Stepwise edits to a minibinder against a Bacteroidota PIN domain protein

The target is a PIN domain protein from Bacteroidota. Its binding site is a largely helical surface that mixes acidic side chains with exposed hydrophobic ones, and the binder is a helical miniprotein of 67 residues. All structures and binding outcomes described here come from computation rather than measurement.

Target sequence: MKLRVYIDTSVVGGYFDEEFEDVTKLFFDRVFKKDFLVYFSEVSEAELSLAPDFVKDLKSKIPIDCYRFLELDDESRELAETYINEKVLGKASLDDAFHIAVATVNRLDVLVSWNFKHIVNYDKIKLFNSINLRLGYPLIEIRSPKEFVRYESND

Starting binder sequence: RRLPEPLRRWIRENRARARAYIAAFRSGDREGMRSTRAAPLRVILMRLRSREEAERFLRDVEEFLRQ

In silico complex, binder last:
């Protein structure tokens, strides 16, 4: 059974960012080989719809049988608001909270992101998962593309 | 006018979808809102805290559509 991997828009953008490009390309090589299922959400769709065409073109290259789309539903919104209300994230970071909540509510295996400030942050991950556990959700694994690529390659 | 340029560009490119979404919102047609696939508008509305804010935002979109 293939790994179910959520990515936020920062991973797509990282393909074109000089700092993250090399690792992000390795991540997308795995996507193109269909090594795992890649999940986007309505939050991702909204952000990408506003992005330049070359960013949207990358998404269109994802093999359709490995691509999955998740709605931003009321349950996910409520969980995201809980992250905000308990001050794990500030109100200006609600979209980041949406990404984590959608991945958690849909019980995905891992969330992959380049957002070290708000998502791939050791202290915040502990707080997200404390809330998740308390509310009866599974713990969510959160990794950077660099961590994800090394883990899946068995070094 | 008060809308960010990337959103204004999206609205220009998707006028029919934007109009259909607003109509669905105004009529309480939740299935129409979902099926219209207007993610940029829907995600913004999901961020807002009140019906009043939502109505104000949608009026700004409508005004832009008339231009």
């Amino acid at each position: 059974m293939k790994l179910r991997v959520y990515i936020d828009t920062s991973v797509v953008g990282g393909y074109f960012d000089e700092e993250f490009e090399d690792v992000t390309k390795l991540f997308f090589d795995r996507v193109f080989k269909k090594d795992f299922l890649v999940y986007f959400s309505e939050v991702s769709e909204a952000e990408l719809s506003l992005a330049p065409d070359f960013v949207k073109d990358l998404k269109s290259k994802i093999p359709i049988d490995c691509y999955r789309f998740l709605e931003l539903d009321d349950e996910s919104r409520e969980l995201a608001e809980t992250y905000i209300n308990e001050k794990v994230l500030g109100k200006a970071s609600l979209d980041d909270a949406f990404h984590i909540a959608v991945a958690t509510v849909n019980r995905l295996d891992v969330l992959v992101s380049w957002n070290f400030k708000h998502i791939v942050n050791y202290d915040k991950i502990k707080l997200f998962n404390s809330i998740n556990l308390r509310l009866g959700y599974p713990l969510i694994e959160i990794r950077s593309p660099k961590e994800f690529v090394r883990y899946e390659s068995n070094d | 006018r008060r809308l960010p340029e990337p959103l204004r560009r999206w609205i220009r490119e998707n006028r029919a979808r934007a109009r259909a979404y607003i109509a669905a919102f105004r009529s309480g047609d939740r299935e129409g809102m979902r099926s219209t696939r207007a993610a940029p508008l829907r995600v913004i509305l999901m961020r807002l805290r009140s019906r009043e804010e939502a109505e104000r935002f949608l009026r700004d979109v409508e005004e832009f559509l008339r231009q």

In the starting model, binder helix 4 lies across target Glu42, Glu45, Ala46, Ser49 and Leu50 and reaches Leu72, Arg77, Leu94, Asp95 and Phe98. Binder helix 1 meets the site at Ser49 and Leu50. Each step edits the current lead, meaning the best design so far, which at first is the starting binder.

Step 1. Arginine 17 to alanine, glycine 32 to alanine and arginine 56 to glutamate give a binder predicted to grip the target about as tightly as the current lead. These positions, in helices 2, 3 and 5, have no consistent contact with the target before or after, which probably explains why even a charge reversal is tolerated. The lead is unchanged.

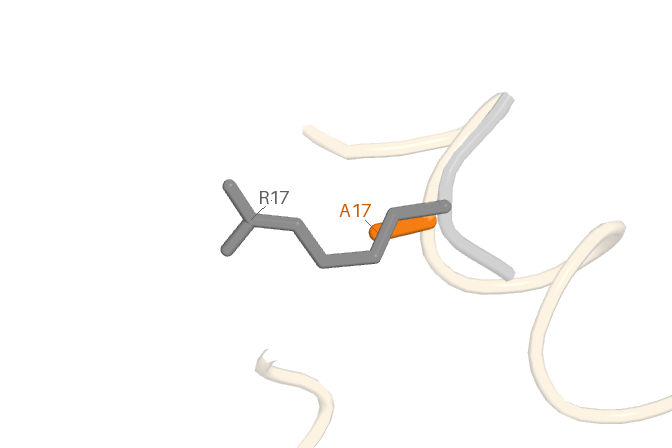
Arginine 17 to alanine, with no target residue near enough to draw; close-ups show old side chains in gray, new ones in orange and target residues in blue. Here and below, any dashes link polar atoms that lie close in one sampled model; some don't hold up in repeat predictions, and the text doesn't count them.

Step 2. Relative to the current lead, leucine 7 to isoleucine, arginine 47 to glutamate and arginine 49 to glutamate make the predicted interaction weaker. The variant cannot be placed reliably on the target. In the lead, Leu7 grazes target Leu50, loop residue Arg49 sits near the like-charged target Lys91, and Arg47 of helix 4 rests against target Leu94 and Phe98 while forming a salt bridge with Asp95. Glutamate at 47 would turn that attraction into repulsion, plausibly outweighing any relief near Lys91. The edits are dropped.

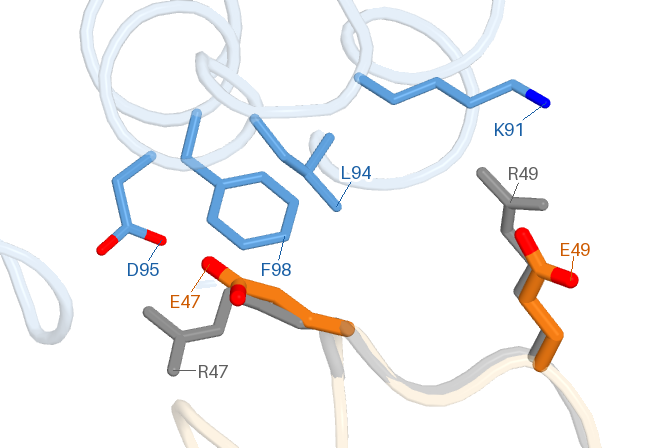
Arginines 47 and 49 to glutamate, overlaid on the lead's pose, with target Lys91, Leu94, Asp95 and Phe98.

Step 3. The variant combining arginine 37 to alanine, alanine 39 to valine, proline 40 to aspartate and arginine 42 to histidine is predicted to be a weaker binder. Its position on the target is uncertain. Arg37 only brushes target Phe69 in the lead, but Ala39 touches target Glu45 and Ala46, and Pro40 covers Ala46, Ser49 and Leu50. Binder Arg42 forms a salt bridge with target Glu42 and a hydrogen bond to the backbone of Leu72. Aspartate would put charge on a mostly nonpolar patch, and histidine lacks arginine's reach and dependable charge, so either could be responsible. The lead stands.

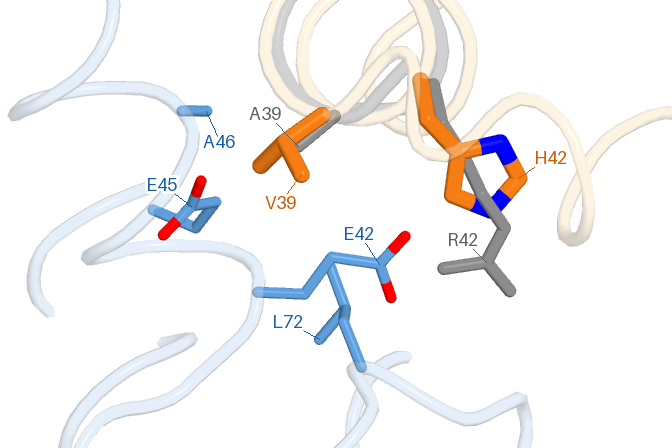
Alanine 39 to valine and arginine 42 to histidine, overlaid on the lead's pose, with target Glu42, Glu45, Ala46 and Leu72.

Step 4. Carrying arginine 42 to tyrosine and valine 43 to asparagine, the binder is expected to bind more weakly than the current lead. No dependable bound arrangement emerges. Tyrosine cannot reproduce the salt bridge to target Glu42. Binder Val43 nestles among target Glu42, Ala46 and Phe98, where asparagine would probably bury a polar amide at some cost. Neither edit is kept.

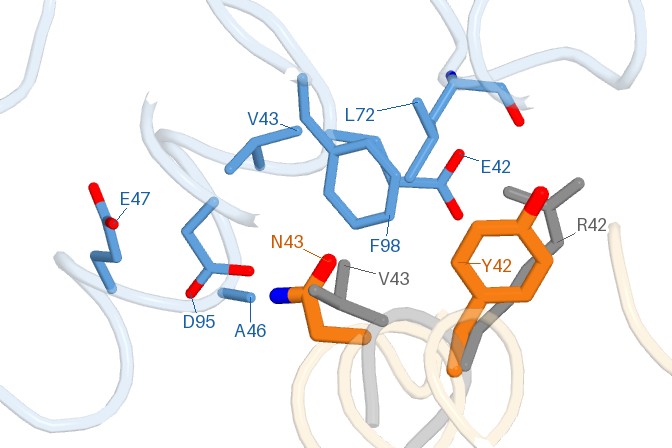
Valine 43 to asparagine and arginine 42 to tyrosine, overlaid on the lead's pose, with target residues including Glu42, Ala46, Leu72 and Phe98.

Step 5. With arginine 30 to proline and arginine 37 to glycine, predicted binding is essentially level with the current lead. Position 30, in helix 3, makes no persistent target contact as either residue. Glycine in the loop at 37 gives up a glancing contact with target Phe69, which appears to contribute little. The lead remains as it was.

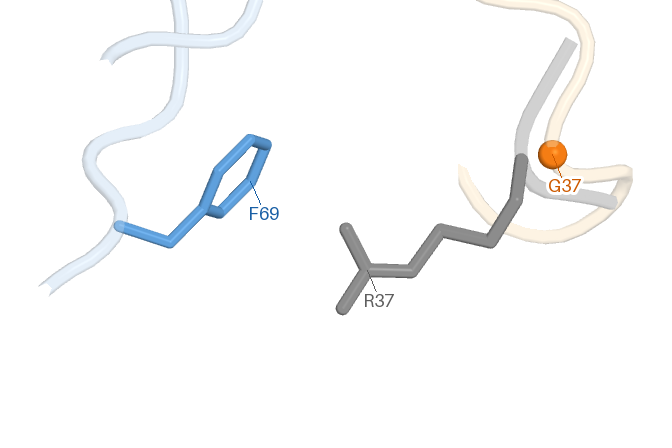
Arginine 37 to glycine, with target Phe69.

Step 6. As a result of proline 40 to isoleucine and arginine 47 to asparagine, predicted affinity is lost. The model settles on no clear binding mode. Asparagine is too short and neutral to span target Leu94 and Phe98 and pair with Asp95 as arginine does. Isoleucine keeps position 40 nonpolar, but its branched shape may fit poorly against target Ala46, Ser49 and Leu50. Both edits are discarded.

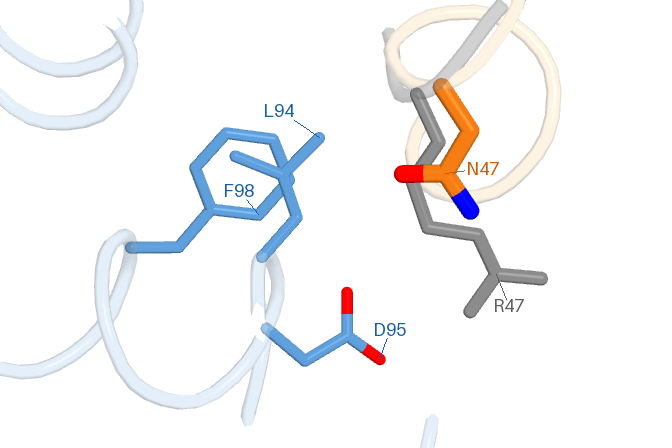
Arginine 47 to asparagine, overlaid on the lead's pose, with target Leu94, Asp95 and Phe98.

Step 7. The form with arginine 34 to glutamine, proline 40 to methionine and valine 43 to serine is predicted to grip the target less tightly. It has no well-defined placement. Arg34, in helix 3, only skims target Glu71 in the lead, so suspicion falls more on helix 4. Methionine replaces the compact Pro40 ring with a long, flexible chain, and serine, like asparagine before it, removes nonpolar surface facing target Ala46 and Phe98. The lead is retained.

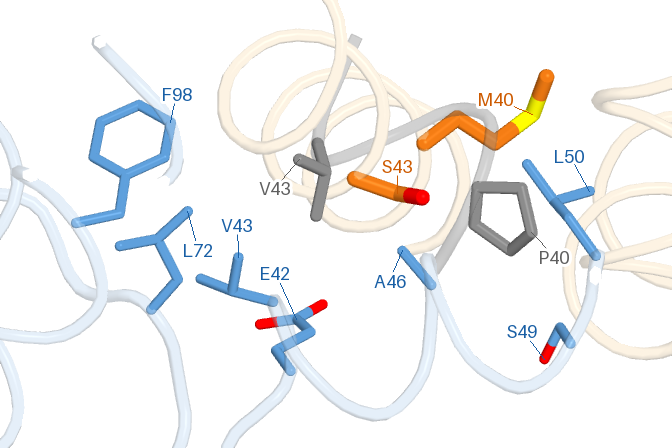
Valine 43 to serine and proline 40 to methionine, overlaid on the lead's pose, with target residues including Ala46, Ser49, Leu50 and Phe98.

Step 8. Relative to the current lead, leucine 7 to isoleucine, arginine 37 to tyrosine, arginine 42 to methionine and arginine 47 to threonine weaken the computed interaction. The bound geometry is unresolved. The residues replaced at 7 and 37 make only marginal contacts, whereas the other edits remove the charges that pair with target Glu42 and Asp95. Losing those salt bridges is the likeliest explanation, although no edit is isolated. None is carried forward.

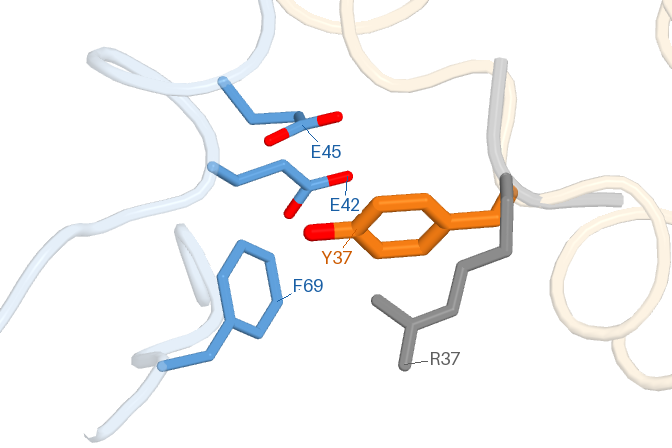
Arginine 37 to tyrosine, overlaid on the lead's pose, with target Glu42, Glu45 and Phe69.

Step 9. As a variant of the current lead, arginine 30 to glutamate with proline 40 to isoleucine is a weaker binder in the prediction. It cannot be positioned with confidence. Position 30 has no regular target contact in the lead and accepted proline in step 5, which points toward the loss of Pro40 from target Ala46, Ser49 and Leu50. A new negative charge near an acidic surface could also contribute. The edits are set aside.

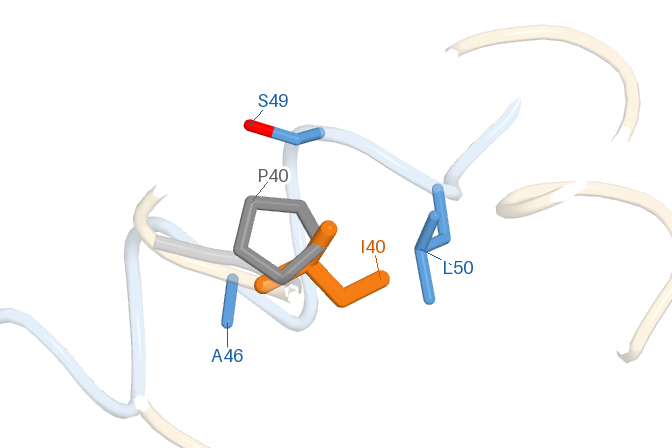
Proline 40 to isoleucine, overlaid on the lead's pose, with target Ala46, Ser49 and Leu50.

Step 10. Carrying leucine 7 to tyrosine, tryptophan 10 to phenylalanine and proline 40 to leucine, the binder is predicted to bind less well than the current lead. The modelled complex is unreliable. All the edited positions border target Leu50, and Trp10 of helix 1 also lies against Ser49. A smaller ring at 10 and bulkier residues at 7 and 40 may spoil the fit around this patch, even though it stays largely hydrophobic. The lead is unchanged.

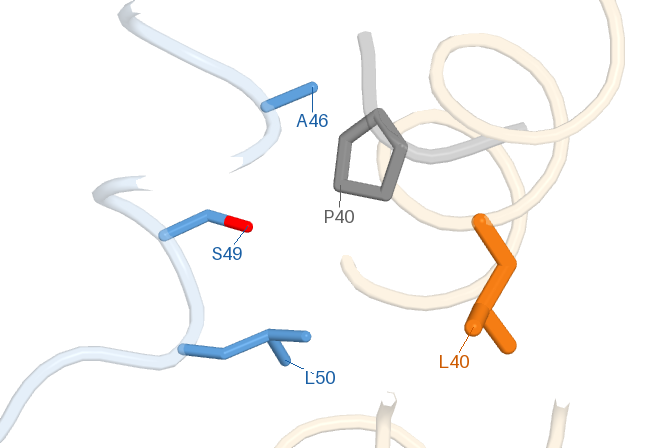
Proline 40 to leucine, with target Ala46, Ser49 and Leu50.

Step 11. With proline 6 to isoleucine, methionine 46 to asparagine and arginine 49 to tyrosine, predicted binding falls below that of the current lead. No convincing pose is found. Pro6 lightly touches target Leu50 in the lead, and tyrosine at 49 would remove the like-charge pairing with target Lys91. The more probable liability is at Met46, whose flexible nonpolar chain lies against target Leu72 and Arg77, a role that a short amide is poorly suited to fill. The edits are not adopted.

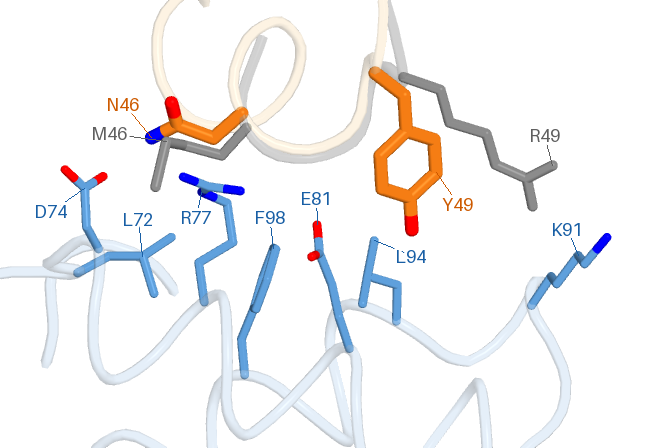
Methionine 46 to asparagine and arginine 49 to tyrosine, overlaid on the lead's pose, with target residues including Leu72, Arg77, Glu81 and Lys91.

Step 12. As a result of leucine 7 to histidine, alanine 39 to proline and alanine 54 to glutamine, predicted affinity is gained. His7 sits against target Leu50 more fully than leucine did, and Pro39 adds target Glu42 to the existing contacts with Glu45 and Ala46. Proline suits the first turn of a helix and may also steady the start of helix 4. Gln54 stays clear of the target. Elsewhere, binder Pro6 settles against Leu50 and the Met46 backbone gains a hydrogen bond to target Arg77, while Arg9 loses its hydrogen bond to the Leu50 backbone and Pro40 leaves Ser49. The credit cannot be divided, and all three edits enter the new lead.

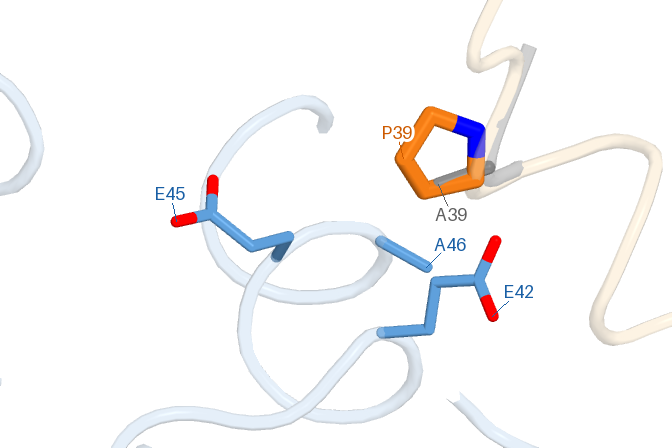
Alanine 39 to proline, with target Glu42, Glu45 and Ala46.

Step 13. The form with arginine 30 to glutamate, proline 40 to isoleucine and arginine 42 to glutamine is predicted to grip the target far less tightly. Its placement is uncertain. Arg30 now grazes target Asp74 in the lead, so glutamate there could be repelled. Isoleucine again displaces Pro40 from target Ala46 and Leu50, and glutamine, though able to donate hydrogen bonds, cannot form the salt bridge to target Glu42. The lead from step 12 stands.

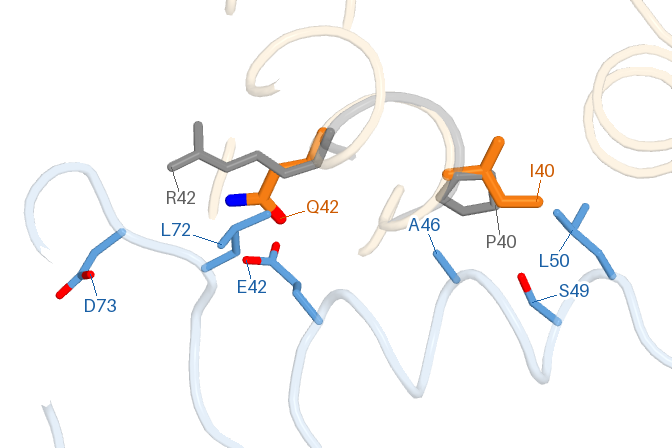
Arginine 42 to glutamine and proline 40 to isoleucine, overlaid on the lead's pose, with target residues including Glu42, Ala46, Leu50 and Leu72.

Step 14. Relative to the current lead, proline 4 to serine, alanine 16 to aspartate and arginine 37 to glycine make the predicted interaction stronger. Positions 4 and 16, in a loop and helix 2, do not engage the target before or after, and Gly37 abandons the contact that arginine made with target Phe69. The contacts therefore do not explain the gain, particularly as the same glycine was part of a neutral variant in step 5. This variant becomes the lead.

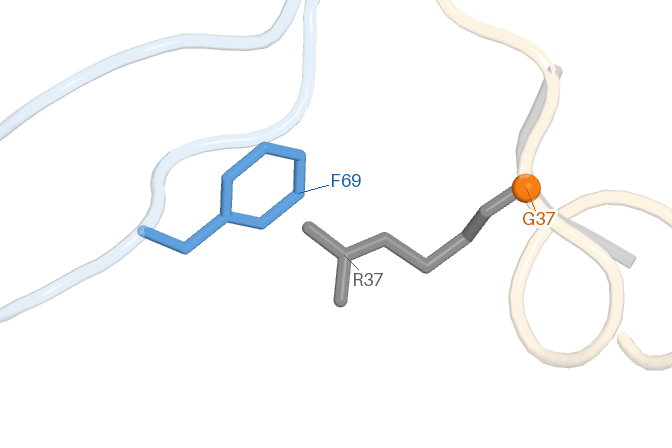
Arginine 37 to glycine, with target Phe69.

Step 15. The variant combining proline 6 to tryptophan, proline 40 to methionine and methionine 46 to tyrosine is predicted to be a much weaker binder. It adopts no trustworthy pose. In the lead, Pro6 touches target Leu50, Pro40 touches Ala46 and Leu50, and Met46 fits among Leu72, Arg77 and Phe98. Each edit enlarges a side chain already in contact, so crowding is a reasonable inference, though where it arises is unknown. The edits are dropped.

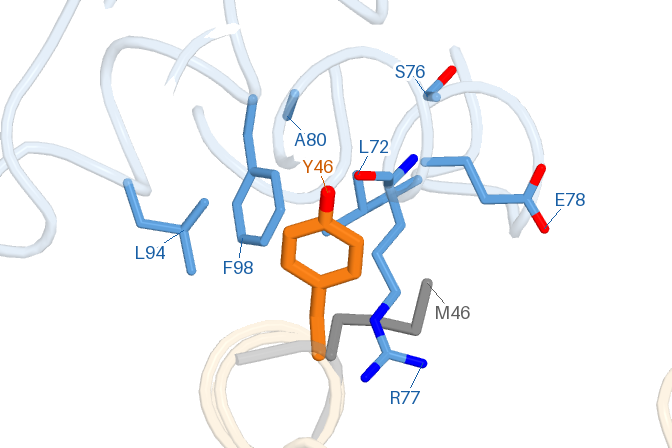
Methionine 46 to tyrosine, overlaid on the lead's pose, with target residues including Leu72, Arg77, Leu94 and Phe98.

Step 16. Carrying tyrosine 21 to phenylalanine, serine 27 to arginine, arginine 34 to lysine and arginine 56 to glutamate, the binder is expected to bind more strongly than the current lead. Only position 34 meets the target. Arg34 has by now formed a salt bridge with target Glu71, and lysine preserves it while also laying its chain against that residue. Binder Trp10, Pro40 and Val43 pick up contacts with target Leu50, Ser49 and Glu42, respectively, suggesting a snugger fit overall. No edit can be singled out, and all four pass into the new lead.

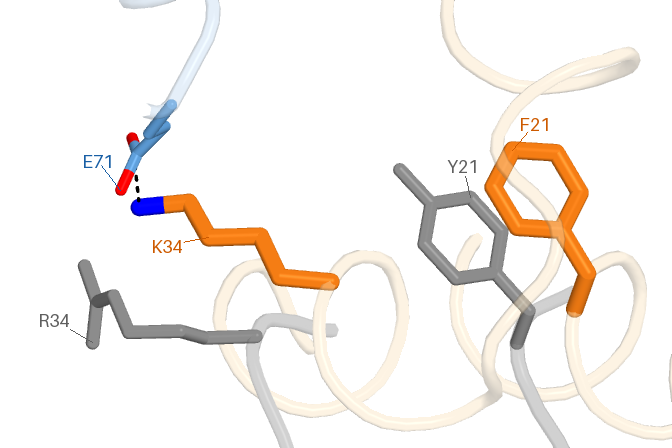
Arginine 34 to lysine and tyrosine 21 to phenylalanine, with target Glu71.

Step 17. With threonine 36 to alanine and phenylalanine 64 to valine, predicted binding rises above that of the current lead. Neither position, in helices 3 and 5, has a lasting target contact in either form, so the interface offers no explanation. An effect on the binder's own fold is possible, since alanine favors helices more than threonine does. Both edits are carried forward.

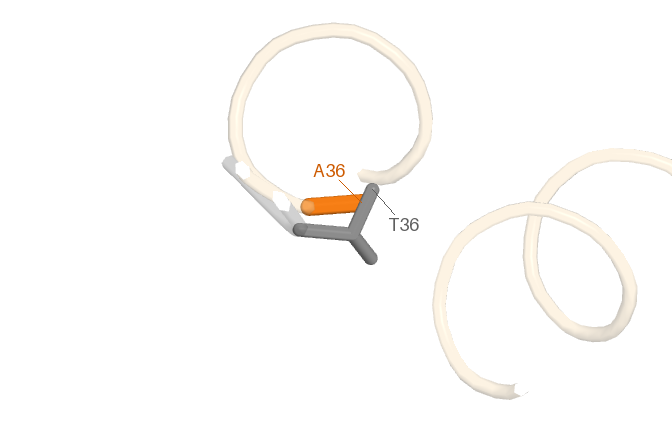
Threonine 36 to alanine, with no target residue near enough to draw.

Step 18. As a result of methionine 46 to glycine and arginine 47 to histidine, a large amount of predicted affinity is lost. Gly46 no longer reaches target Leu72 and only brushes Arg77. His47 still lies against target Leu94 and Phe98 but makes no salt bridge with Asp95, and binder Arg42 loses its hydrogen bond to the Leu72 backbone. Keeping the contacts with Leu94 and Phe98 is apparently not enough, and glycine may also loosen helix 4. The lead is retained.

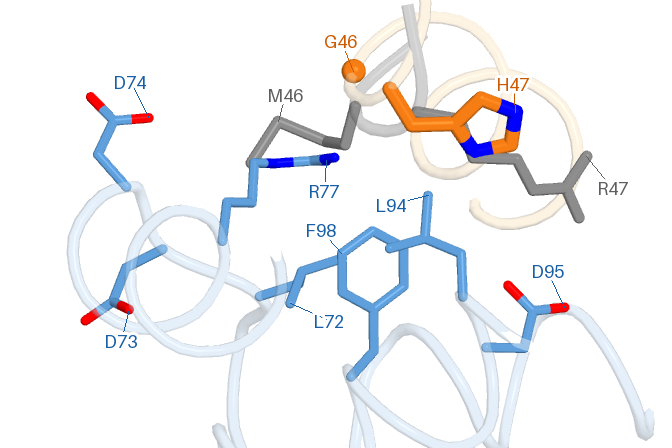
Arginine 47 to histidine and methionine 46 to glycine, with target residues including Leu72, Arg77, Leu94, Asp95 and Phe98.

Step 19. The form with arginine 30 to proline, proline 39 to isoleucine, arginine 42 to leucine and methionine 46 to alanine is predicted to grip the target far less tightly. It cannot be seated reliably. Arg30 now forms a salt bridge with target Asp74, so proline there removes an interaction that was absent in step 5. Leucine cannot pair with target Glu42, alanine would fall short of Leu72, and branched isoleucine may fit poorly where Pro39 meets Glu42, Glu45 and Ala46. None of the edits is kept.

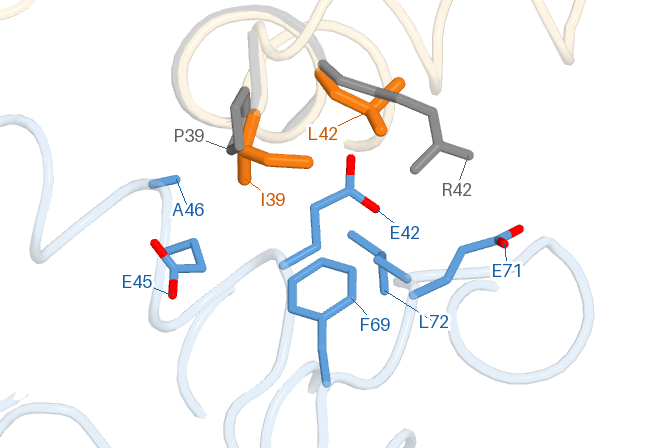
Proline 39 to isoleucine and arginine 42 to leucine, overlaid on the lead's pose, with target residues including Glu42, Glu45, Ala46 and Leu72.

The best design overall is the lead from step 17, which combines the edits of steps 12, 14, 16 and 17. It is predicted to bind far better than the starting binder, and its interface is modelled with confidence.

Final binder sequence: RRLSEPHRRWIRENRDRARAFIAAFRRGDREGMKSAGAPPLRVILMRLRSREEQEEFLRDVEEVLRQ

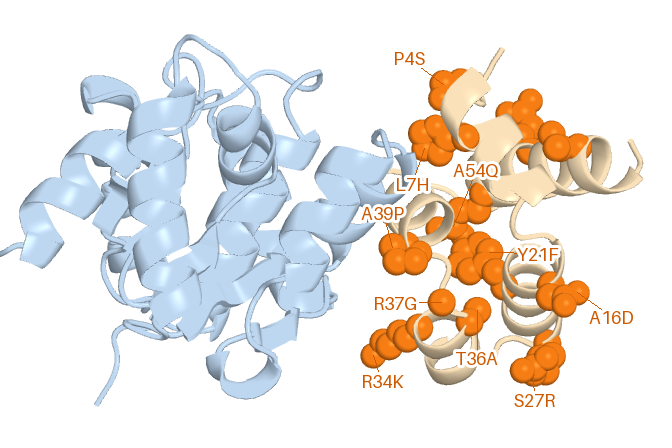
The final complex, with the target in pale blue, the binder in pale orange and side chains that differ from the start as orange spheres.

For this target, the predictions favor an interface carried by binder helix 4. Long, positively charged side chains suit positions 42 and 47, where Arg42 pairs with target Glu42 and reaches the Leu72 backbone, and Arg47 pairs with Asp95 while covering Leu94 and Phe98. The neighboring positions call for closely fitting nonpolar residues: compact prolines at 39 and 40 around target Ala46, valine at 43 toward Ala46 and Phe98, and flexible methionine at 46 against Leu72 and Arg77. At the edges, the favored design surrounds target Leu50 with Pro6, His7 and Trp10, and its Arg30, Lys34 and Arg49 form salt bridges with target Asp74, Glu71 and Glu81.

The predictions disfavor removing or reversing the charge at 42 or 47, placing polar residues at 43, shrinking or enlarging Met46, and replacing Pro40, even with another hydrophobic residue. Branched residues at 39 also appear only in variants predicted to be weaker. Because every step combines edits, these preferences are inferred from recurring patterns. Arg37 is dispensable in the models, and positions away from the interface leave the most room for change, sometimes with predicted gains that the contacts do not explain.